The target was a LysR substrate-binding domain-containing protein from Bradyrhizobium.

Target sequence: MTDFAQGVRGHVRMLANLSSIVEFLPDDLPGFFRTHSLVRLDLQERPSAEVVRGIEEGAAELGICSADVGTRGLTRHAYRNDRLVIVVPQRHPLAACCEISFSDTLDYDHVGLFATSSIYLRSQIAAQQLGKSLRLRVHVPGFDAVCRMVQAGMGVGLMPDRAFEVLSGGMKLRAIRLRDEWANRELTLVARDQAGMSPISRLMLEHLRRPMSQRSH

Starting minibinder sequence: MRKPWELTPREEEIQEVWFDLHDYEMKGWITFEQMDMLVQEALKFKGPMEDFKKYVKEYVKEVRQ

The predicted pose of the binder on its target:
Amino acid sequence: MTDFAQGVRGHVRMLANLSSIVEFLPDDLPGFFRTHSLVRLDLQERPSAEVVRGIEEGAAELGICSADVGTRGLTRHAYRNDRLVIVVPQRHPLAACCEISFSDTLDYDHVGLFATSSIYLRSQIAAQQLGKSLRLRVHVPGFDAVCRMVQAGMGVGLMPDRAFEVLSGGMKLRAIRLRDEWANRELTLVARDQAGMSPISRLMLEHLRRPMSQRSH
Amino acid sequence: MRKPWELTPREEEIQEVWFDLHDYEMKGWITFEQMDMLVQEALKFKGPMEDFKKYVKEYVKEVRQ
């Protein structure tokens, strides 16, 4: 069997955090498959530290995770950015504000997100740095469930702005910008040594590294 | 220089404890409330994180009974 007889056939295994799967990959992946139509993608969601561990252990060749986890020993490339917001019901006292500090939310119950570990942990760290405790009333597996529980009056929810934009259509919810600089987030591509990547995984990495403006054309 | 969203080395150690606690909660060995309490205690704990890990293992043993 010759190399050109195999063409672009193959499988890409990818581990990715919930943020990248909800916010960016649905926009970024179709262009790859238009040019590599015979490739299969095995995409599995994992919290960011489990993405890193999975790449280190060889469970997948390519990962996307939050830049706030340790990725030493892996090759890193910029992917995308988002910003955390507080989601509240439309009539909530905080809904009158266009921007708040995270500390303003700590007198309210929170709907916790468990599927994206860095967001939960970051909120706990931020509360502790203020000498306060986060009042977690319920925790849920995904951003859509956060929106539903906030809509039901179970508390306020910390989630990415782009996830809210994608998921909240038709709900009576408001997203409120946070002043806190830690609310800015980077999503990062991670891999072991590029020399060890399959050719098709390397092409996927190259595709995902492209800036959004170049991809739009 | 660390960006505002990056974890300190101590916070990275706490993240490792947090992943263990998450696994225990998913297995039903501890409740979410117990997991959340232990995360908050890890953030306040000032000794070597290995001592806190030992404490967590004993705590989980006792509550699983």
């Amino acid at each position: 069997m010759t190399d050109f007889a195999q063409g672009v056939r193959g499988h890409v295994r990818m581990l990715a955090n919930l943020s990248s799967i909800v916010e960016f990959l649905p926009d970024d992946l179709p262009g790859f498959f238009r040019t590599h139509s015979l490739v299969r993608l095995d995409l599995q969601e994992r919290p960011s530290a489990e993405v890193v561990r999975g790449i280190e252990e060889g469970a997948a060749e390519l990962g996307i995770c939050s830049a706030d986890v340790g990725t030493r020993g892996l090759t890193r490339h910029a992917y995308r950015n988002d910003r955390l917001v507080i989601v509240v019901p439309q009539r909530h006292p905080l809904a009158a504000c266009c921007e708040i500090s995270f500390s303003d939310t700590l007198d309210y119950d929170h709907v916790g997100l468990f599927a994206t570990s860095s967001i939960y942990l970051r909120s706990q760290i931020a509360a502790q740095q203020l000498g306060k405790s986060l009042r977690l009333r319920v925790h849920v597996p995904g951003f859509d469930a956060v929106c539903r529980m906030v809509q039901a009056g179970m508390g306020v929810g910390l989630m990415p702005d782009r996830a809210f934009e994608v998921l909240s259509g038709g709900m009576k919810l408001r997203a409120i910008r946070l002043r806190d600089e830690w609310a800015n987030r980077e999503l990062t591509l991670v891999a072991r040594d590029q020399a060890g990547m399959s050719p098709i995984s390397r092409l996927m990495l190259e595709h995902l590294r492209r800036p959004m403006s170049q991809r739009s054309h | 220089m660390r960006k505002p969203w990056e974890l300190t080395p101590r916070e990275e150690e706490i993240q490792e404890v947090w992943f263990d606690l998450h696994d225990y909660e998913m297995k039903g060995w501890i409740t979410f409330e117990q997991m959340d309490m232990l995360v908050q205690e890890a953030l306040k704990f000032k000794g070597p994180m290995e001592d806190f890990k030992k404490y967590v293992k004993e705590y989980v043993k006792e509550v699983r009974q």

All structures and binding outcomes described here were predicted by computation, and none was measured.

Substituting Q15V and L43Y in the binder made the modelled interaction weaker. Binder Gln15, in the first helix, had rested on target Leu121, and Leu43, in the second, on target Gln124, Ile125 and Gln128. The variant could not be placed reliably, so neither substitution could be blamed individually. The starting design remained the template, the best design so far.

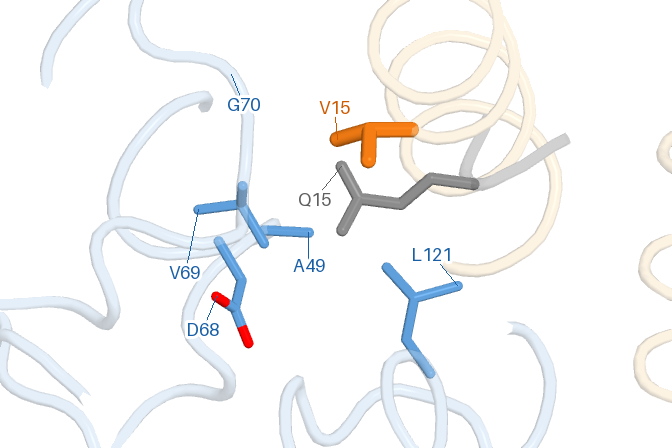
Q15V near target Asp68, Val69 and Leu121, with the old side chain gray, the new one orange and target residues blue. In every panel, a dashed line is a polar contact in that particular model; only those that persist from model to model count as bonds in the text.

P4S with E25Y was computed to be favorable and became the template. In the binder's opening loop, Ser4 kept proline's contact with target Glu181 but lost Trp182. In the first helix, Tyr25 lay against target His139, which glutamate had only grazed. An aromatic ring plausibly suited that histidine, though the gain could have come from either substitution.

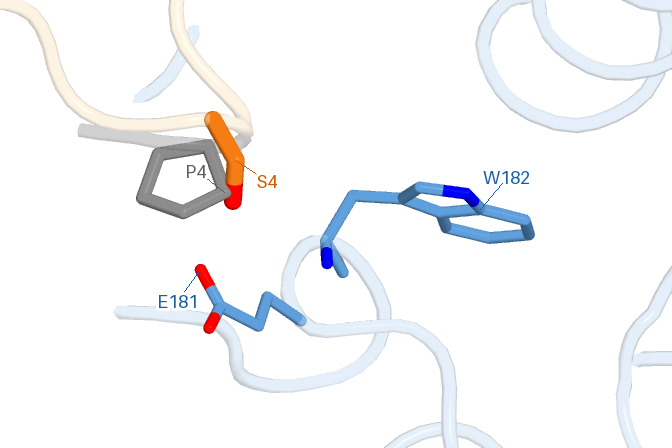
P4S beside target Glu181 and Trp182.

The predicted effect of E11M with F19I was negative. In the binder's first helix, Glu11 had touched target Ile125, while Phe19 had covered target Pro47, Ala49, Glu50 and Thr116. No dependable bound arrangement emerged to explain the decline, and both substitutions were dropped.

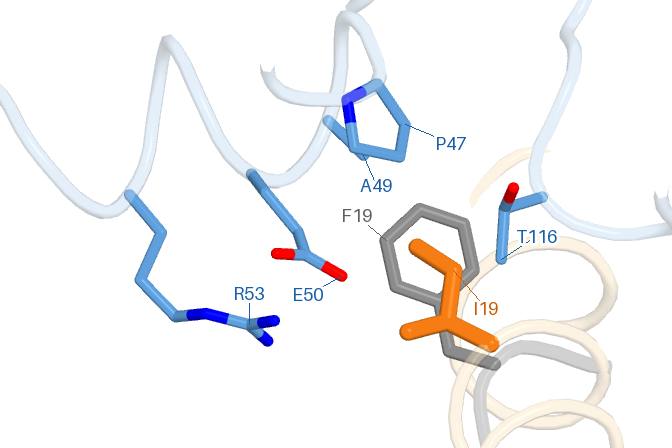
F19I near target Pro47, Ala49, Glu50 and Thr116.

With H22N, the modelled interaction became much stronger. This first-helix position kept target Thr116 and exchanged Phe114 for Ala49. Binder Gln15 and Trp18 also reached target Val69, and Trp18 reached Ala49, suggesting that the smaller amide let the helix settle differently in this template. Asn22 was carried forward.

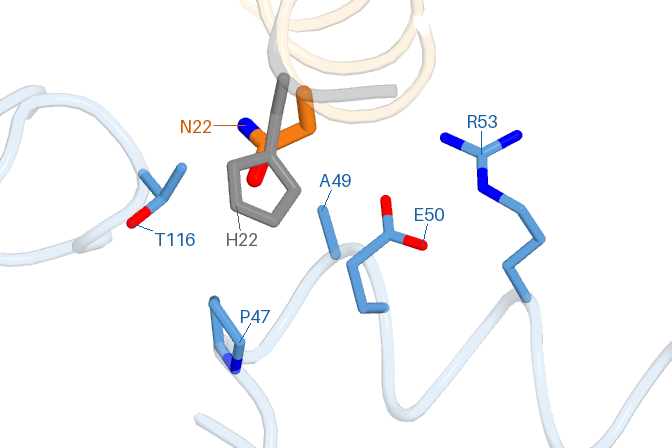
H22N near target Ala49 and Thr116, with the old binder laid onto the new pose.

W18F had a positive predicted effect and was retained. The binder's tryptophan had touched target Ala49, Val69, Thr116, Ser117, Ser118 and Leu121 and hydrogen-bonded to the Ala115 backbone. The binder now shifted, setting Phe18 against Tyr120, Leu121 and Gln124 on a target helix. Binder Leu7 gained contact with target Leu121 and a backbone-to-backbone hydrogen bond with Asp68, while binder Glu11 and Gln15 lost hydrogen bonds. The benefit may have come from this reseating as much as from the smaller ring itself.

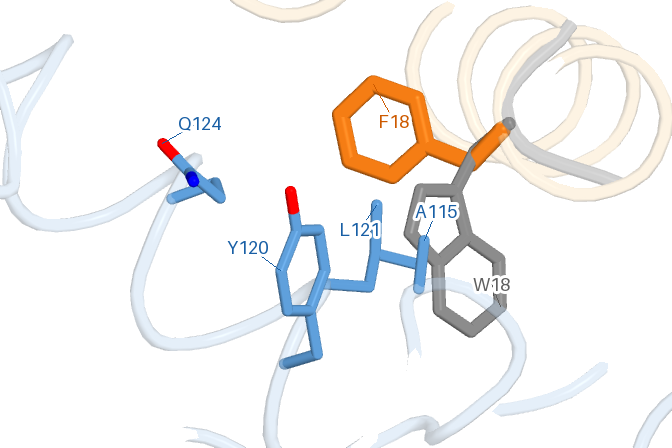
W18F near target Tyr120, Leu121 and Gln124, with the old binder laid onto the new pose.

V39Y was computed to be strongly unfavorable and was discarded. Val39, in the binder's second helix, had sat against target Gln124. Tyrosine reached target Ala115, Tyr120 and His139 instead, and binder Leu43 lost target Ile125. Despite its new contacts, the ring was probably too bulky to preserve the surrounding fit.

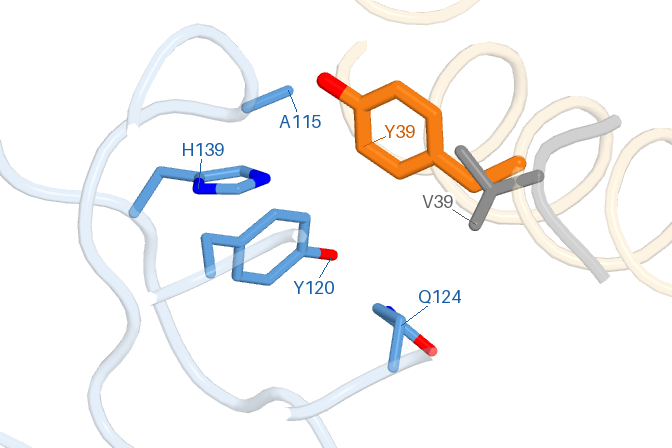
V39Y among target Ala115, Tyr120, Gln124 and His139.

The reversal N22H left the modelled interaction about the same, so Asn22 stayed. Histidine gave up asparagine's hydrogen bond to the target Ala115 backbone, kept Thr116 and regained Phe114. Asparagine's earlier advantage apparently depended on its surroundings, which had changed with W18F.

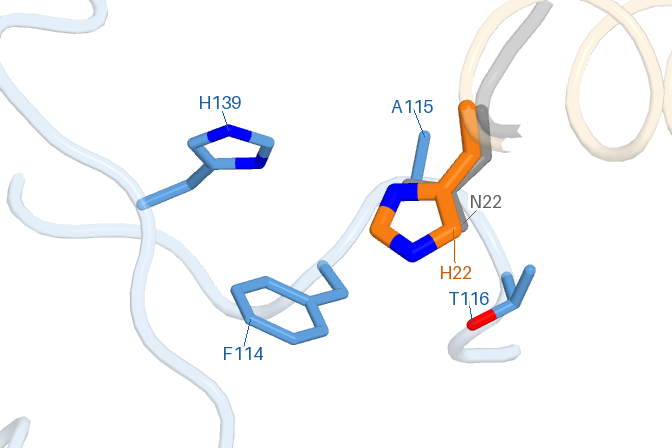
N22H beside target Phe114, Ala115 and Thr116.

V39E made the modelled interaction much weaker and was not kept. Glutamate traded valine's contact with target Gln124 for packing and a hydrogen bond with Tyr120. That bond may not have repaid the cost of drawing a charge out of water. Together with V39Y, this pointed to a preference for a small, nonpolar side chain.

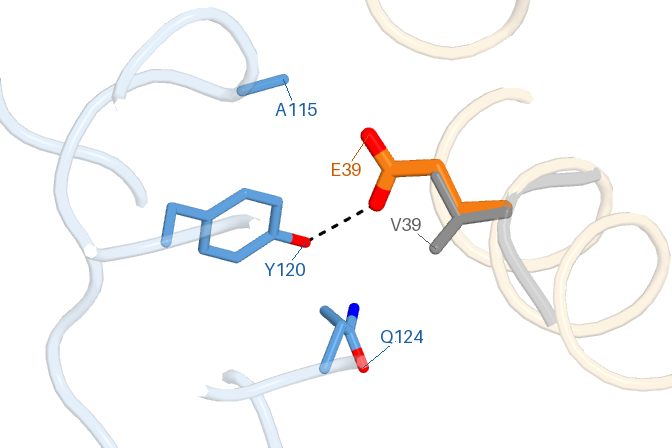
V39E near target Ala115, Tyr120 and Gln124.

For D36E, the predicted effect was neutral, and the template stood. In the binder's second helix, aspartate had only brushed target Gln124, and the longer glutamate merely skimmed Leu134, Arg135 and Leu136. Neither acid appeared to contribute much here.

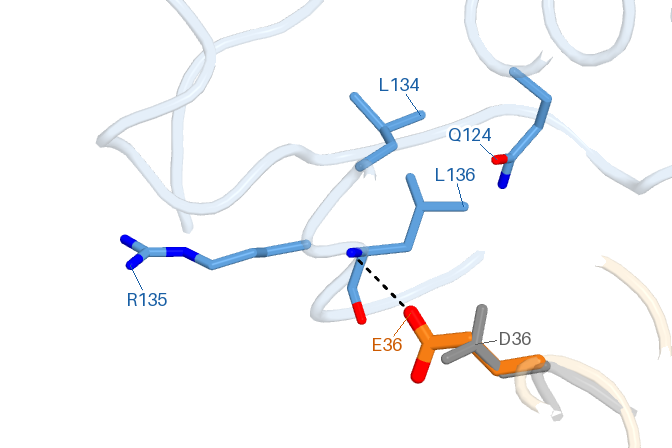
D36E near target Gln124, Leu134, Arg135 and Leu136.

F32Q was computed to make little difference. Binder Phe32, also in the second helix, had lain across target loop residues Leu136, Arg137 and His139. Glutamine kept His139 and hydrogen-bonded to the Arg137 backbone, while binder Asp36 and Gln40 gained bonds to target His139 and Ser133. Polar contacts seemingly offset the lost aromatic packing. Phe32 remained.

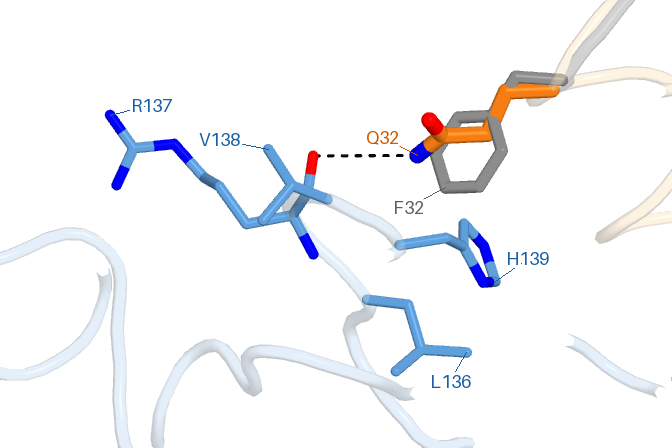
F32Q beside target Leu136, Arg137, Val138 and His139.

The modelled interaction was essentially unchanged by E6M, which was not adopted. In the binder's opening loop, glutamate had scarcely reached target Asp68 and Arg122. Methionine leaned on Asp68, but a nonpolar side chain presumably had little to gain against an acid.

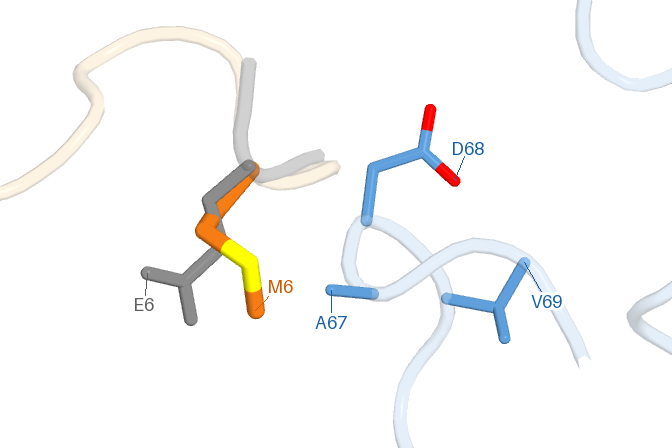
E6M near target Ala67, Asp68 and Val69.

Together, F18A, M26E and K44E had a strongly negative predicted effect, and none was kept. Binder Ala18 lost the ring's contacts with target Tyr120, Leu121 and Gln124. Binder Glu26 hardly touched target Phe114, where methionine had packed, and position 44 remained marginal to target Gln128. Hydrogen bonds from binder Leu7 to target Asp68 and from binder Gln40 to target Gln124 also disappeared. Lost hydrophobic packing was a likely cause, although no substitution was isolated.

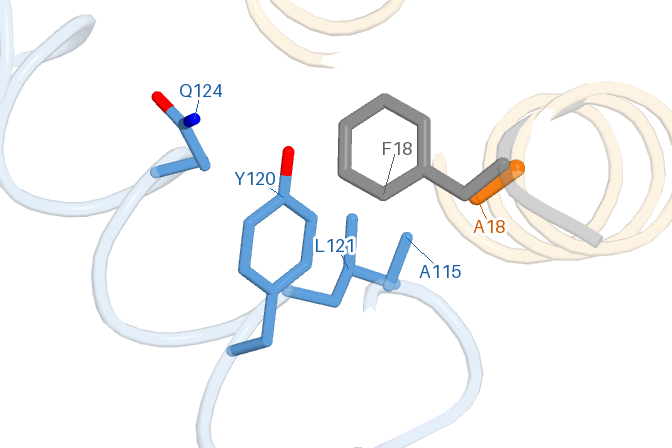
F18A near target Ala115, Tyr120, Leu121 and Gln124.

The variant combining Q15Y, N22S and Q40N was computed to be highly unfavorable. Binder Tyr15 kept target Leu121, adding Ile125 and a hydrogen bond to Asp68. However, the binder's shorter Ser22 and Asn40 lost their bonds to target Ala115 and Gln124, and the pose moved, costing binder Leu7 its backbone bond and its contact with target Leu121. These losses may have outweighed the tyrosine's gains. The template was unchanged.

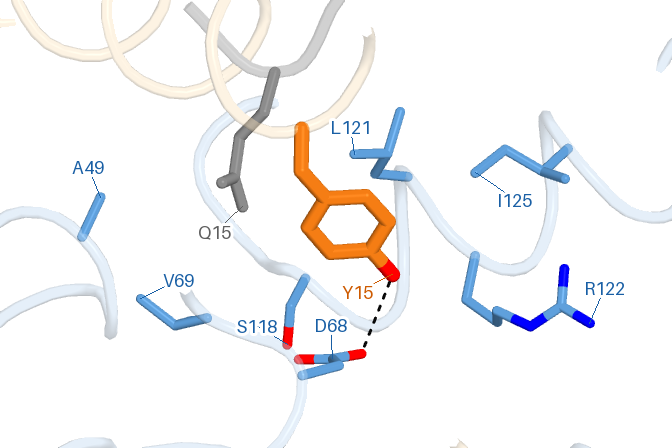
Q15Y among target Asp68, Leu121 and Ile125.

F18V had no appreciable predicted effect, and Phe18 was retained. Valine touched target Ala115 in place of Tyr120, Leu121 and Gln124, while binder Asp36 gained hydrogen bonds to target Tyr120 and His139. The ring thus seemed dispensable, a caution against attributing the F18A variant's decline to its removal alone.

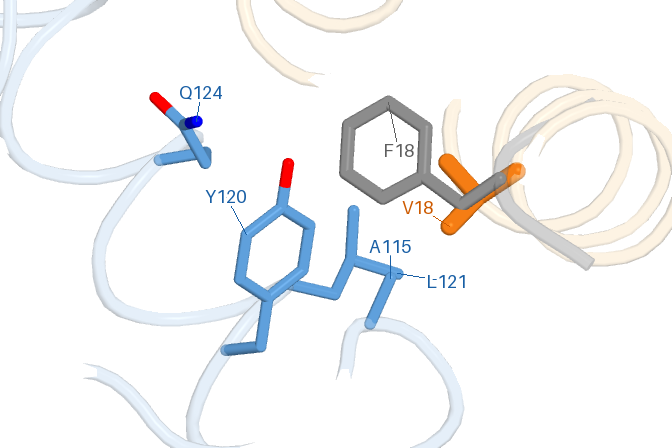
F18V near target Ala115, Tyr120, Leu121 and Gln124.

Q15R, F19H and M35E made the modelled interaction stronger, and all three entered the template. Binder Arg15 kept target Leu121 while adding a salt bridge to Asp68 and a hydrogen bond to Ser118. Binder His19 held target Thr116 but released Pro47, Ala49 and Glu50. In the binder's second helix, Glu35 hydrogen-bonded to target His139, where methionine had only packed. The new polar pairings plausibly outweighed the losses, which included binder Leu7's backbone bond, but individual contributions were unresolved.

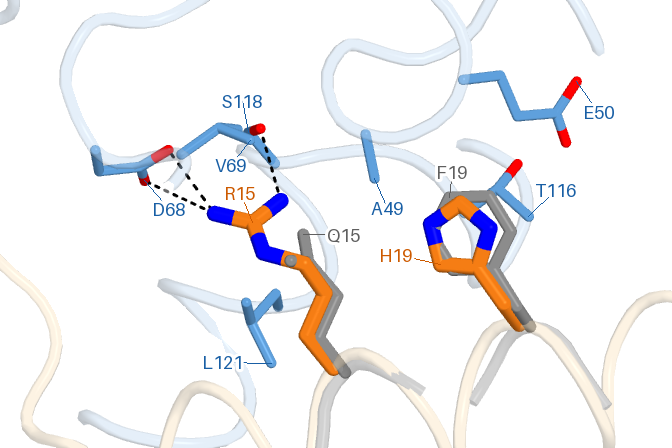
F19H and Q15R near target Asp68, Thr116, Ser118 and Leu121.

N22R was computed to be unfavorable and was dropped. Asparagine had touched only target Thr116 in this template, and arginine added Phe114 and Ala115. Elsewhere, binder Trp5 lost its backbone hydrogen bond to target Arg122, and binder Phe32 lost target Leu136 and Arg137. Accommodating the long side chain may have loosened these other sites.

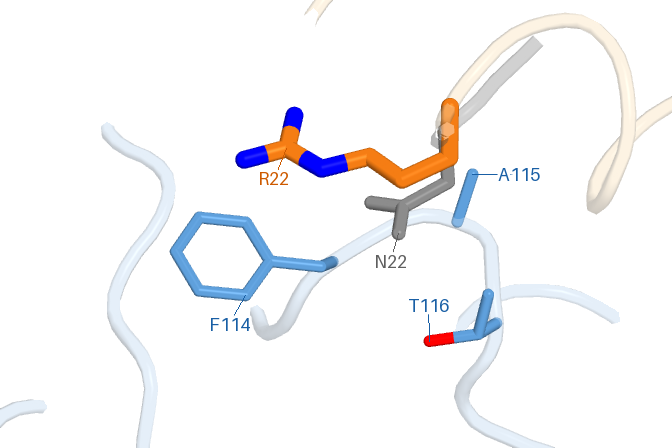
N22R beside target Phe114, Ala115 and Thr116.

With K3R, the modelled interaction held steady, and Lys3 stayed. Either residue formed a salt bridge from the binder's opening loop to target Glu186, so the two positive side chains appeared interchangeable.

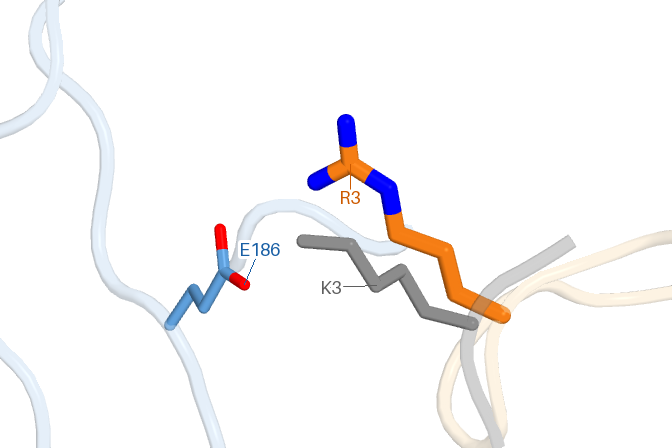
K3R beside target Glu186.

The best design carried P4S, Q15R, W18F, F19H, H22N, E25Y and M35E. Its interface was predicted with confidence, and its modelled interaction was much stronger than that of the starting design.

Final sequence: MRKSWELTPREEEIREVFHDLNDYYMKGWITFEQEDMLVQEALKFKGPMEDFKKYVKEYVKEVRQ

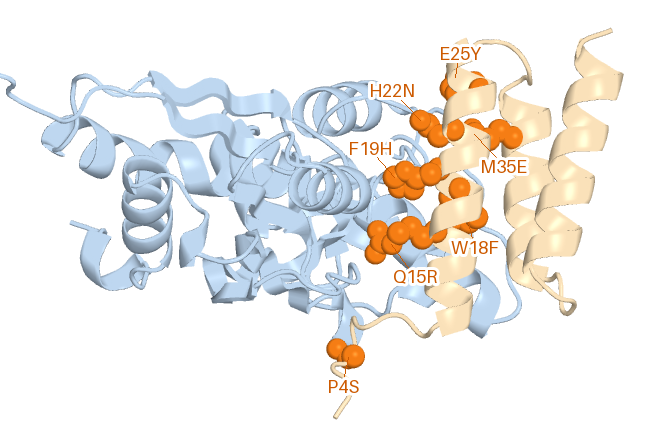
The final complex, with the target pale blue, the binder pale orange and side chains that differ from the start as orange spheres.

Overall, the predictions favored a binder that covered the target helix from Tyr120 to Gln128 with nonpolar side chains at positions 18, 39 and 43. Position 39 showed the clearest preference, for compact valine over bulky tyrosine or charged glutamate. At 18, phenylalanine outperformed tryptophan and valine did about as well as phenylalanine, while Leu43 was never varied alone.

Around this core, the favored binder paired Arg15 with target Asp68 and Ser118, Tyr25 and Glu35 with target His139, His19 with target Thr116, and Ser4 with target Glu181, although each arrived in a combination. Binder Trp5, Leu7, Glu11 and Gln40 supplied further contacts. Position 3 accepted lysine or arginine, position 32 phenylalanine or glutamine, and position 22 asparagine or, alongside Phe18, histidine. The predictions argued against bulk or negative charge at 39, arginine at 22, and the combinations that stripped packing from 18 and 26 or shortened the amides at 22 and 40. Extra contacts at one position did not reliably help when the fit suffered elsewhere.